The starting design, an 89-residue minibinder, lay with its third helix across a mostly helical face of its target, a HEPN domain-containing protein from Halobacteria. All structures and outcomes described here were computed rather than measured.

Target sequence: MINRLYYPAFHSVQAALYDRGFEPTSHGGVLSLFGSEIISVGDAPRRDGRFFSKLSELRQQADYGYNELEEDIDALHSRTQELVADMETLCTVSE

Starting design: ESIADIIIKKLREFVKENGLSEEELKRAEKLIRKAEKKGLFSSSSGSSSSGSGSLSKRAIYILRALLYSLALASKSSIKIDFKSFLSFP

Computed backbone of the complex, before any changes:
Amino acid sequence: MINRLYYPAFHSVQAALYDRGFEPTSHGGVLSLFGSEIISVGDAPRRDGRFFSKLSELRQQADYGYNELEEDIDALHSRTQELVADMETLCTVSE
Amino acid sequence: ESIADIIIKKLREFVKENGLSEEELKRAEKLIRKAEKKGLFSSSSGSSSSGSGSLSKRAIYILRALLYSLALASKSSIKIDFKSFLSFP
Repeated sequence: MINRLYYPAFHSVQAALYDRGFEPTSHGGVLSLFGSEIISVGDAPRRDGRFFSKLSELRQQADYGYNELEEDIDALHSRTQELVADMETLCTVSE
Repeated sequence: ESIADIIIKKLREFVKENGLSEEELKRAEKLIRKAEKKGLFSSSSGSSSSGSGSLSKRAIYILRALLYSLALASKSSIKIDFKSFLSFP
């Protein structure tokens, strides 16, 4: 379940970073560059940065069979759609 | 037939197979046409060589992100086989 939310977010952020000339290939690299190159420069709201960090953590926790957030999936889904839409706006395809 | 045309045909099939709305398909087509206009498919990706290796990394990542975005819009589980999706005849 959490992977259905994480991977759309991950790939959308990764595409936005590639559009800016970065080539991260790891989960940690994408998370770090998202924070430093998109969030810190003000190109996306800080709530997107906090949310992607939370999704990254939840995905890792799910690998251990721990899944405490399934009760709030609808909220996570809505926030994921917002993050993905923000990244689509940042991609040069919309320019 | 351009690479963008091939990709849009594949996206249309994906949308129909997974019961996604026409609105999502139109958004995807618009995004692919903008990428074509910006040249993401034009230079090294025009080759008919083996597989997706002819697409630029930017094009591949944008396409992958687009497929996951479409799957996110679905209320059902959609398994994405992006390697198969990126295969051209």

At one end of that helix, the binder's Lys57, Arg58 and Tyr61 gathered around the target's Tyr18. Further along, the binder's Arg64, Ala65 and Tyr68 met the target's His11, and its Leu72 rested near the target's Pro8. The binder's second helix added contacts near the target's C-terminus.

The first variant was R58M+K75I. Arg58 had lain against the target's Tyr18 and formed a salt bridge with Asp19, while Lys75, in a loop, grazed the target's Arg4. The variant ranked far worse, and the model could not place it reliably. Both edits removed a positive charge, and their effects could not be separated.

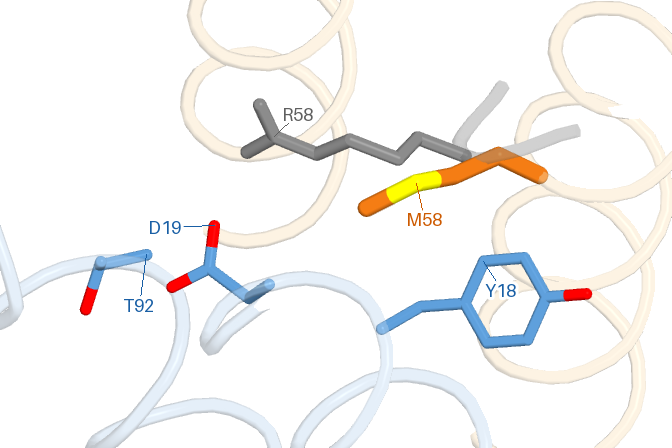
R58M near the target's Tyr18, Asp19 and Thr92, with the old side chain in gray, the new one in orange and target residues in blue. Each close-up shows one of several predicted models, with close polar atoms joined by dashes; some don't hold up in repeat predictions, and the text doesn't count them.

L31E changed a second-helix leucine that had no consistent contact with the target. The result was a predicted loss. Glu31 only brushed the target's Thr92, and the binder's Ala65 shifted from the target's His11 to Ser12. An acid may be unwelcome so near the target's Glu88, or the leucine may have supported the binder's fold.

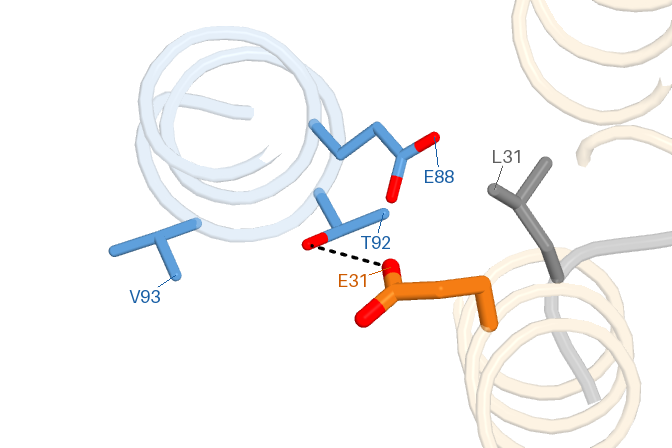
L31E beside the target's Glu88, Thr92 and Val93.

R58K+L72V+A73S altered three third-helix residues. Arg58 had paired with the target's Asp19, Leu72 had nestled among the target's Pro8, His77, Thr80 and Gln81, and Ala73 had skimmed Gln81. The modelled interface deteriorated sharply, leaving no dependable pose. Lysine kept the charge at 58, but its different reach, or the shorter, branched valine at 72, may have spoiled the fit.

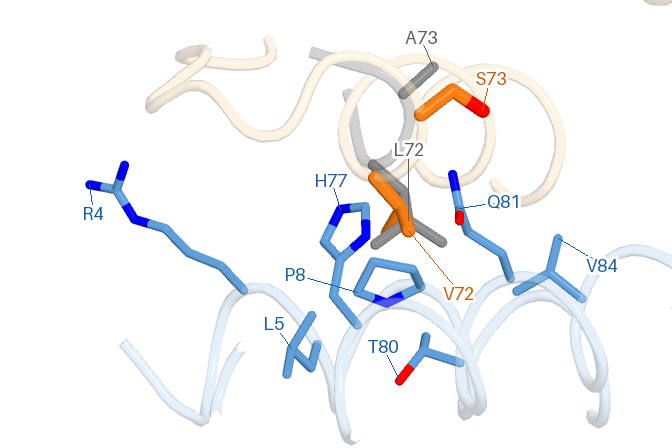
L72V and A73S with target residues including Pro8, His77, Thr80 and Gln81.

Y68F+L72A trimmed the same leucine and removed the hydroxyl from Tyr68, which had covered the target's Tyr7, Pro8 and His11. A large predicted loss followed, with no settled placement. Alanine probably left the leucine's space unfilled, although the missing hydroxyl could also have mattered.

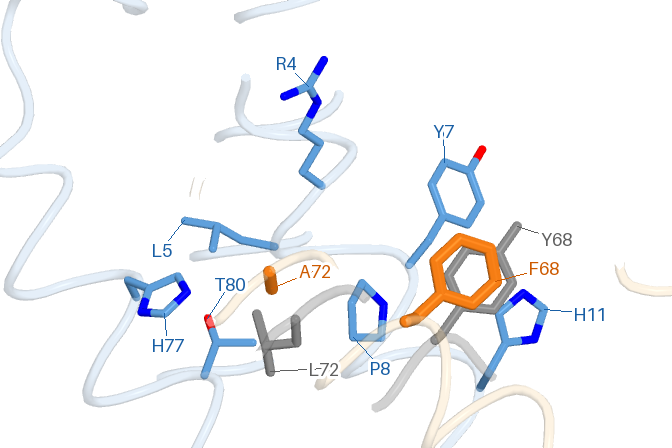
L72A and Y68F near the target's Tyr7, Pro8, His11 and His77.

R58I+Y61H replaced the arginine along with Tyr61, which had leaned on the target's Gln14 and Tyr18 and hydrogen-bonded to the latter. This variant ranked much worse and had no trustworthy pose. Exchanging two neighbors of the target's Tyr18 at once may have disrupted that whole patch.

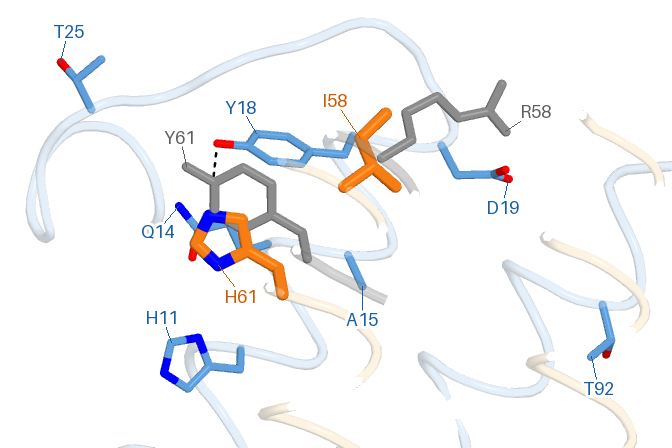
Y61H and R58I around the target's Gln14, Ala15, Tyr18 and Asp19.

In K34I+A35P+S77G, the binder's Lys34 had touched the target's Ser94, Ala35 had lacked a regular partner, and the loop residue Ser77 had just reached the target's Arg4. The predicted loss was large, and the binder's position became uncertain. Proline disrupts helical hydrogen bonding, making it a plausible but unisolated cause within the second helix.

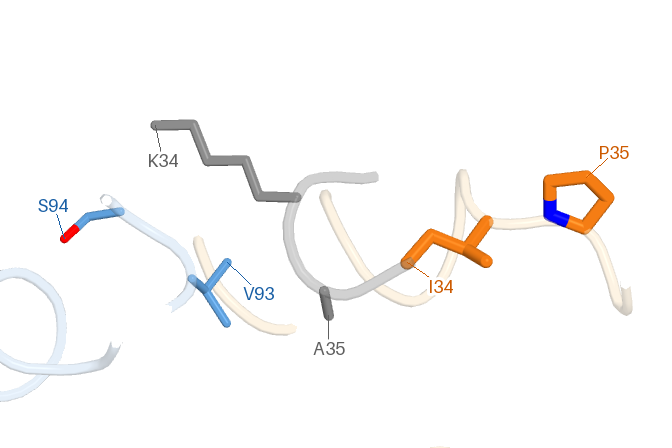
K34I and A35P near the target's Val93 and Ser94, with the variant superimposed on the parent's pose.

Y61I+I62F exchanged the tyrosine beside the target's Gln14 and Tyr18, together with an isoleucine in faint contact with the target's Ala15. The modelled interface improved, and this variant became the parent sequence. Ile61 gave up the hydrogen bond but packed against the target's Gln14, Ala15 and Tyr18, while Phe62 still only grazed Ala15. A compact aliphatic group may suit this surface, though the credit belonged to the pair.

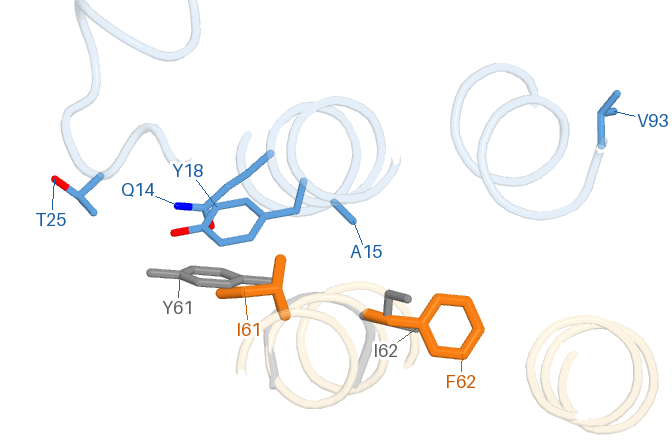
Y61I and I62F beside the target's Gln14, Ala15 and Tyr18.

E22K reversed the charge of a second-helix residue with no lasting target contact. The ranking was essentially unchanged, and the edit was not kept. Lys22 found no partner either, suggesting that charge mattered little so far from the interface.

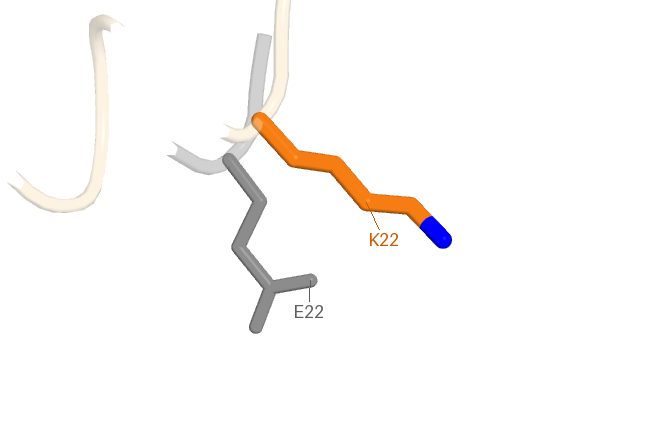
E22K, with no target residue close enough to be drawn.

E17K+I61V+S77D combined edits at Glu17, in the first helix and clear of the target, Ile61, on the target's Gln14, Ala15 and Tyr18, and Ser77, at the fringe of the target's Arg4. It ranked better, and all three edits entered the parent sequence. Lys17 remained out of contact, and Val61 kept the isoleucine's partners. Asp77 now lay against the target's Arg4, and the binder's Phe62 reached the target's Cys91. Charge complementarity and closer seating could both have contributed.

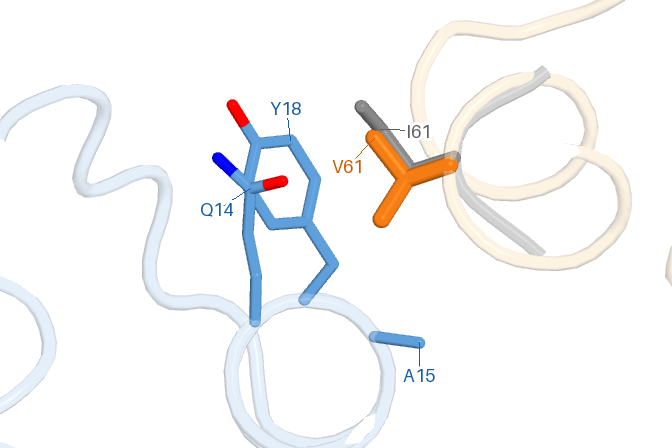
I61V against the target's Gln14, Ala15 and Tyr18.

F62Y+S69E+K75D changed Phe62, on the target's Cys91, Ser69, hydrogen-bonded to the target's Glu88, and Lys75, by then resting on the target's His77. The modelled interface deteriorated severely, and no reliable arrangement emerged. Glutamate at 69 would have put a larger, like-charged group beside the target's Glu88, one possible explanation among the three edits.

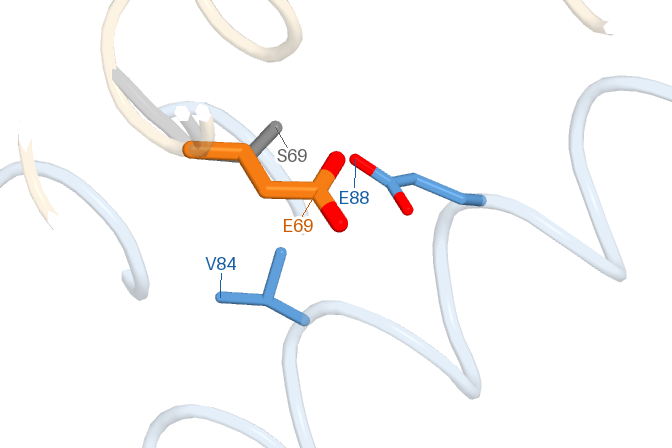
S69E near the target's Val84 and Glu88, with the variant overlaid on the parent's pose.

V61I+L66I restored isoleucine over the target's Gln14, Ala15 and Tyr18, and replaced a leucine that lightly touched the target's Glu88. It ranked worse. Both new residues kept the old contacts, but the binder's Phe62 lost the target's Cys91. That contact had also been absent with the earlier Ile61, so the extra bulk may have held the helix slightly away, although L66I could have played a part.

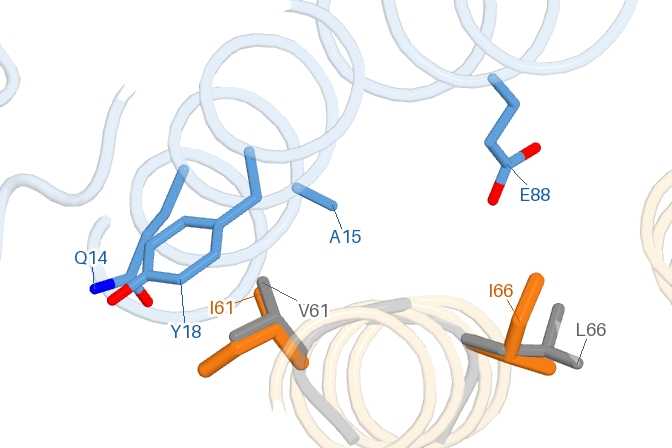
V61I and L66I with the target's Gln14, Ala15, Tyr18 and Glu88.

R58E reversed the charge of the arginine that lay on the target's Tyr18 and Asp19 and formed a salt bridge with the latter. This brought a predicted loss. Glu58 still met the target's Tyr18 but put its negative charge close to Asp19, and the binder's Phe62 again left the target's Cys91. Repulsion in place of attraction was the likely cost. Since a pose survived, the earlier collapses involving position 58 may also have reflected their other edits or their earlier parent.

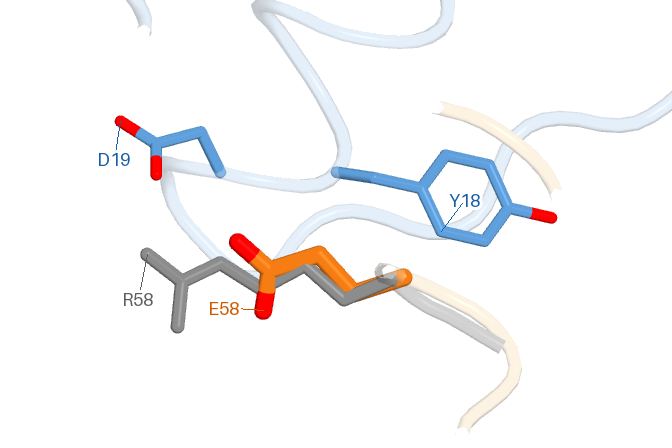
R58E beside the target's Tyr18 and Asp19.

L72H replaced the leucine that sat among the target's Pro8, His77, Thr80 and Gln81 and made a backbone hydrogen bond to His77. A predicted gain made this the new parent sequence. His72 preserved those contacts and added a hydrogen bond to the backbone of the target's His77. Its ring apparently filled the space while offering a polar group that leucine lacked.

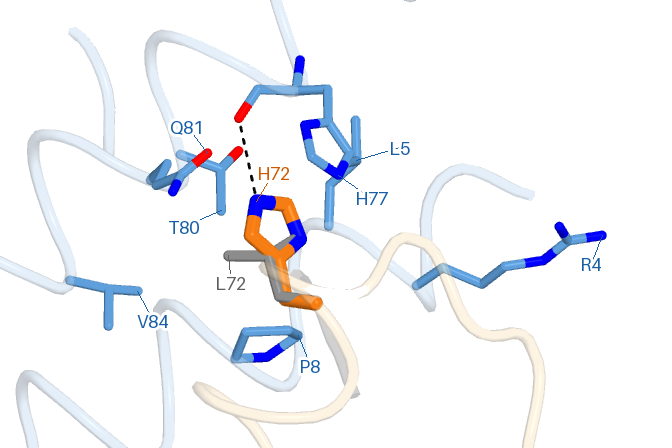
L72H among the target's Pro8, His77, Thr80 and Gln81.

K57F+R58N+H72T changed that histidine and two basic residues on the target's Tyr18: Lys57, paired with the target's Glu23, and Arg58, paired with the target's Asp19. The variant ranked far worse and could not be docked with confidence. Removing both salt bridges and shrinking residue 72 probably weakened both ends of the helix's predicted grip.

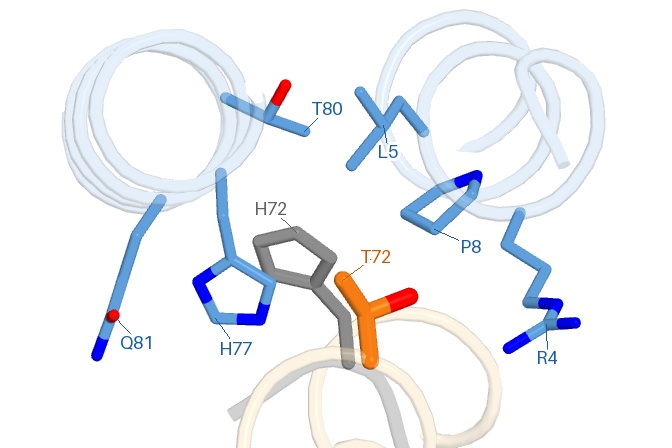
H72T near the target's Pro8, His77, Thr80 and Gln81, with the variant placed on the parent's pose.

R27K+A35L+K75Q involved Arg27, salt-bridged to the target's Glu88, Ala35, just within reach of the target's Thr92, and Lys75, on the target's His77. The outcome was a heavy predicted loss, without a well-defined pose. Lysine may have matched the glutamate less well, or leucine may have crowded the interface, but the contacts did not settle the cause.

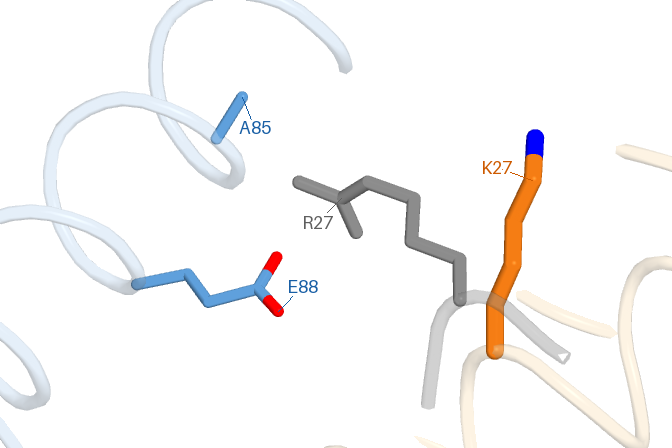
R27K near the target's Ala85 and Glu88.

S69Y put an aromatic ring in place of the serine hydrogen-bonded to the target's Glu88. The modelled interface deteriorated drastically, and no credible placement remained. Tyrosine also carries a hydroxyl, but on a much longer frame. Together with the variant containing S69E, this suggested a position with little spare room.

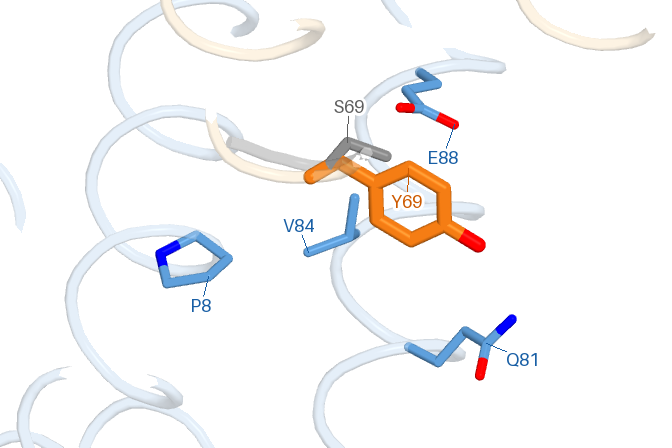
S69Y near the target's Pro8, Gln81, Val84 and Glu88, with the variant superimposed on the parent's pose.

The best design overall carried E17K+Y61V+I62F+L72H+S77D. It ranked far better than the start, and its interface was predicted with confidence.

Final design: ESIADIIIKKLREFVKKNGLSEEELKRAEKLIRKAEKKGLFSSSSGSSSSGSGSLSKRAIVFLRALLYSLAHASKSDIKIDFKSFLSFP

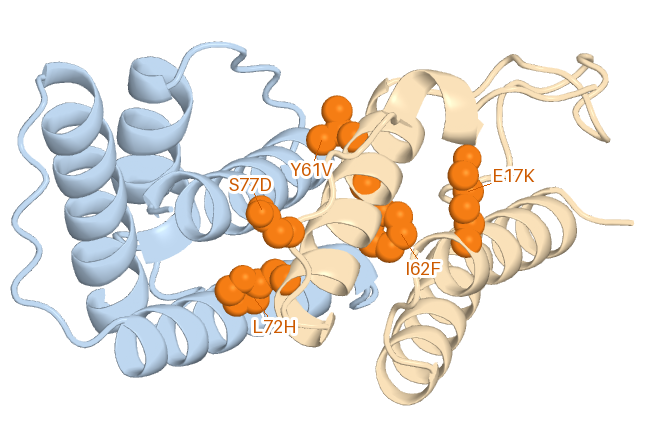
The whole final complex, with the target in pale blue, the binder in pale orange and side chains that differ from the start as orange spheres.

The predictions favored a helix with closely fitted side chains at its center. Binder position 61 did best as a small aliphatic residue over the target's Gln14, Ala15 and Tyr18, beside a phenylalanine at 62 on the target's Cys91 and Thr92, though neither was tested alone. Position 69 favored a small hydrogen-bonding residue facing the target's Glu88. At 72, histidine offered both bulk and a bond to the backbone of the target's His77. The binder's Arg64, Ala65 and Tyr68 remained on the target's His11.

Around this center, the predictions favored complementary charges. The binder's Arg58 and Lys38 paired with the target's Asp19, Lys57 with the target's Glu23, Arg27 with the target's Glu88, and Asp77 with the target's Arg4. The binder's Lys38 also hydrogen-bonded to the backbone of the target's Cys91 and Val93. Of these charged positions, only 58 was edited by itself.

The clearest things to avoid were an acid at binder position 31 or 58 and a bulky ring at 69. Small residues at 72, an acid at 69, proline in the second helix and replacements for Lys75 were also disfavored, but only in combination with other edits.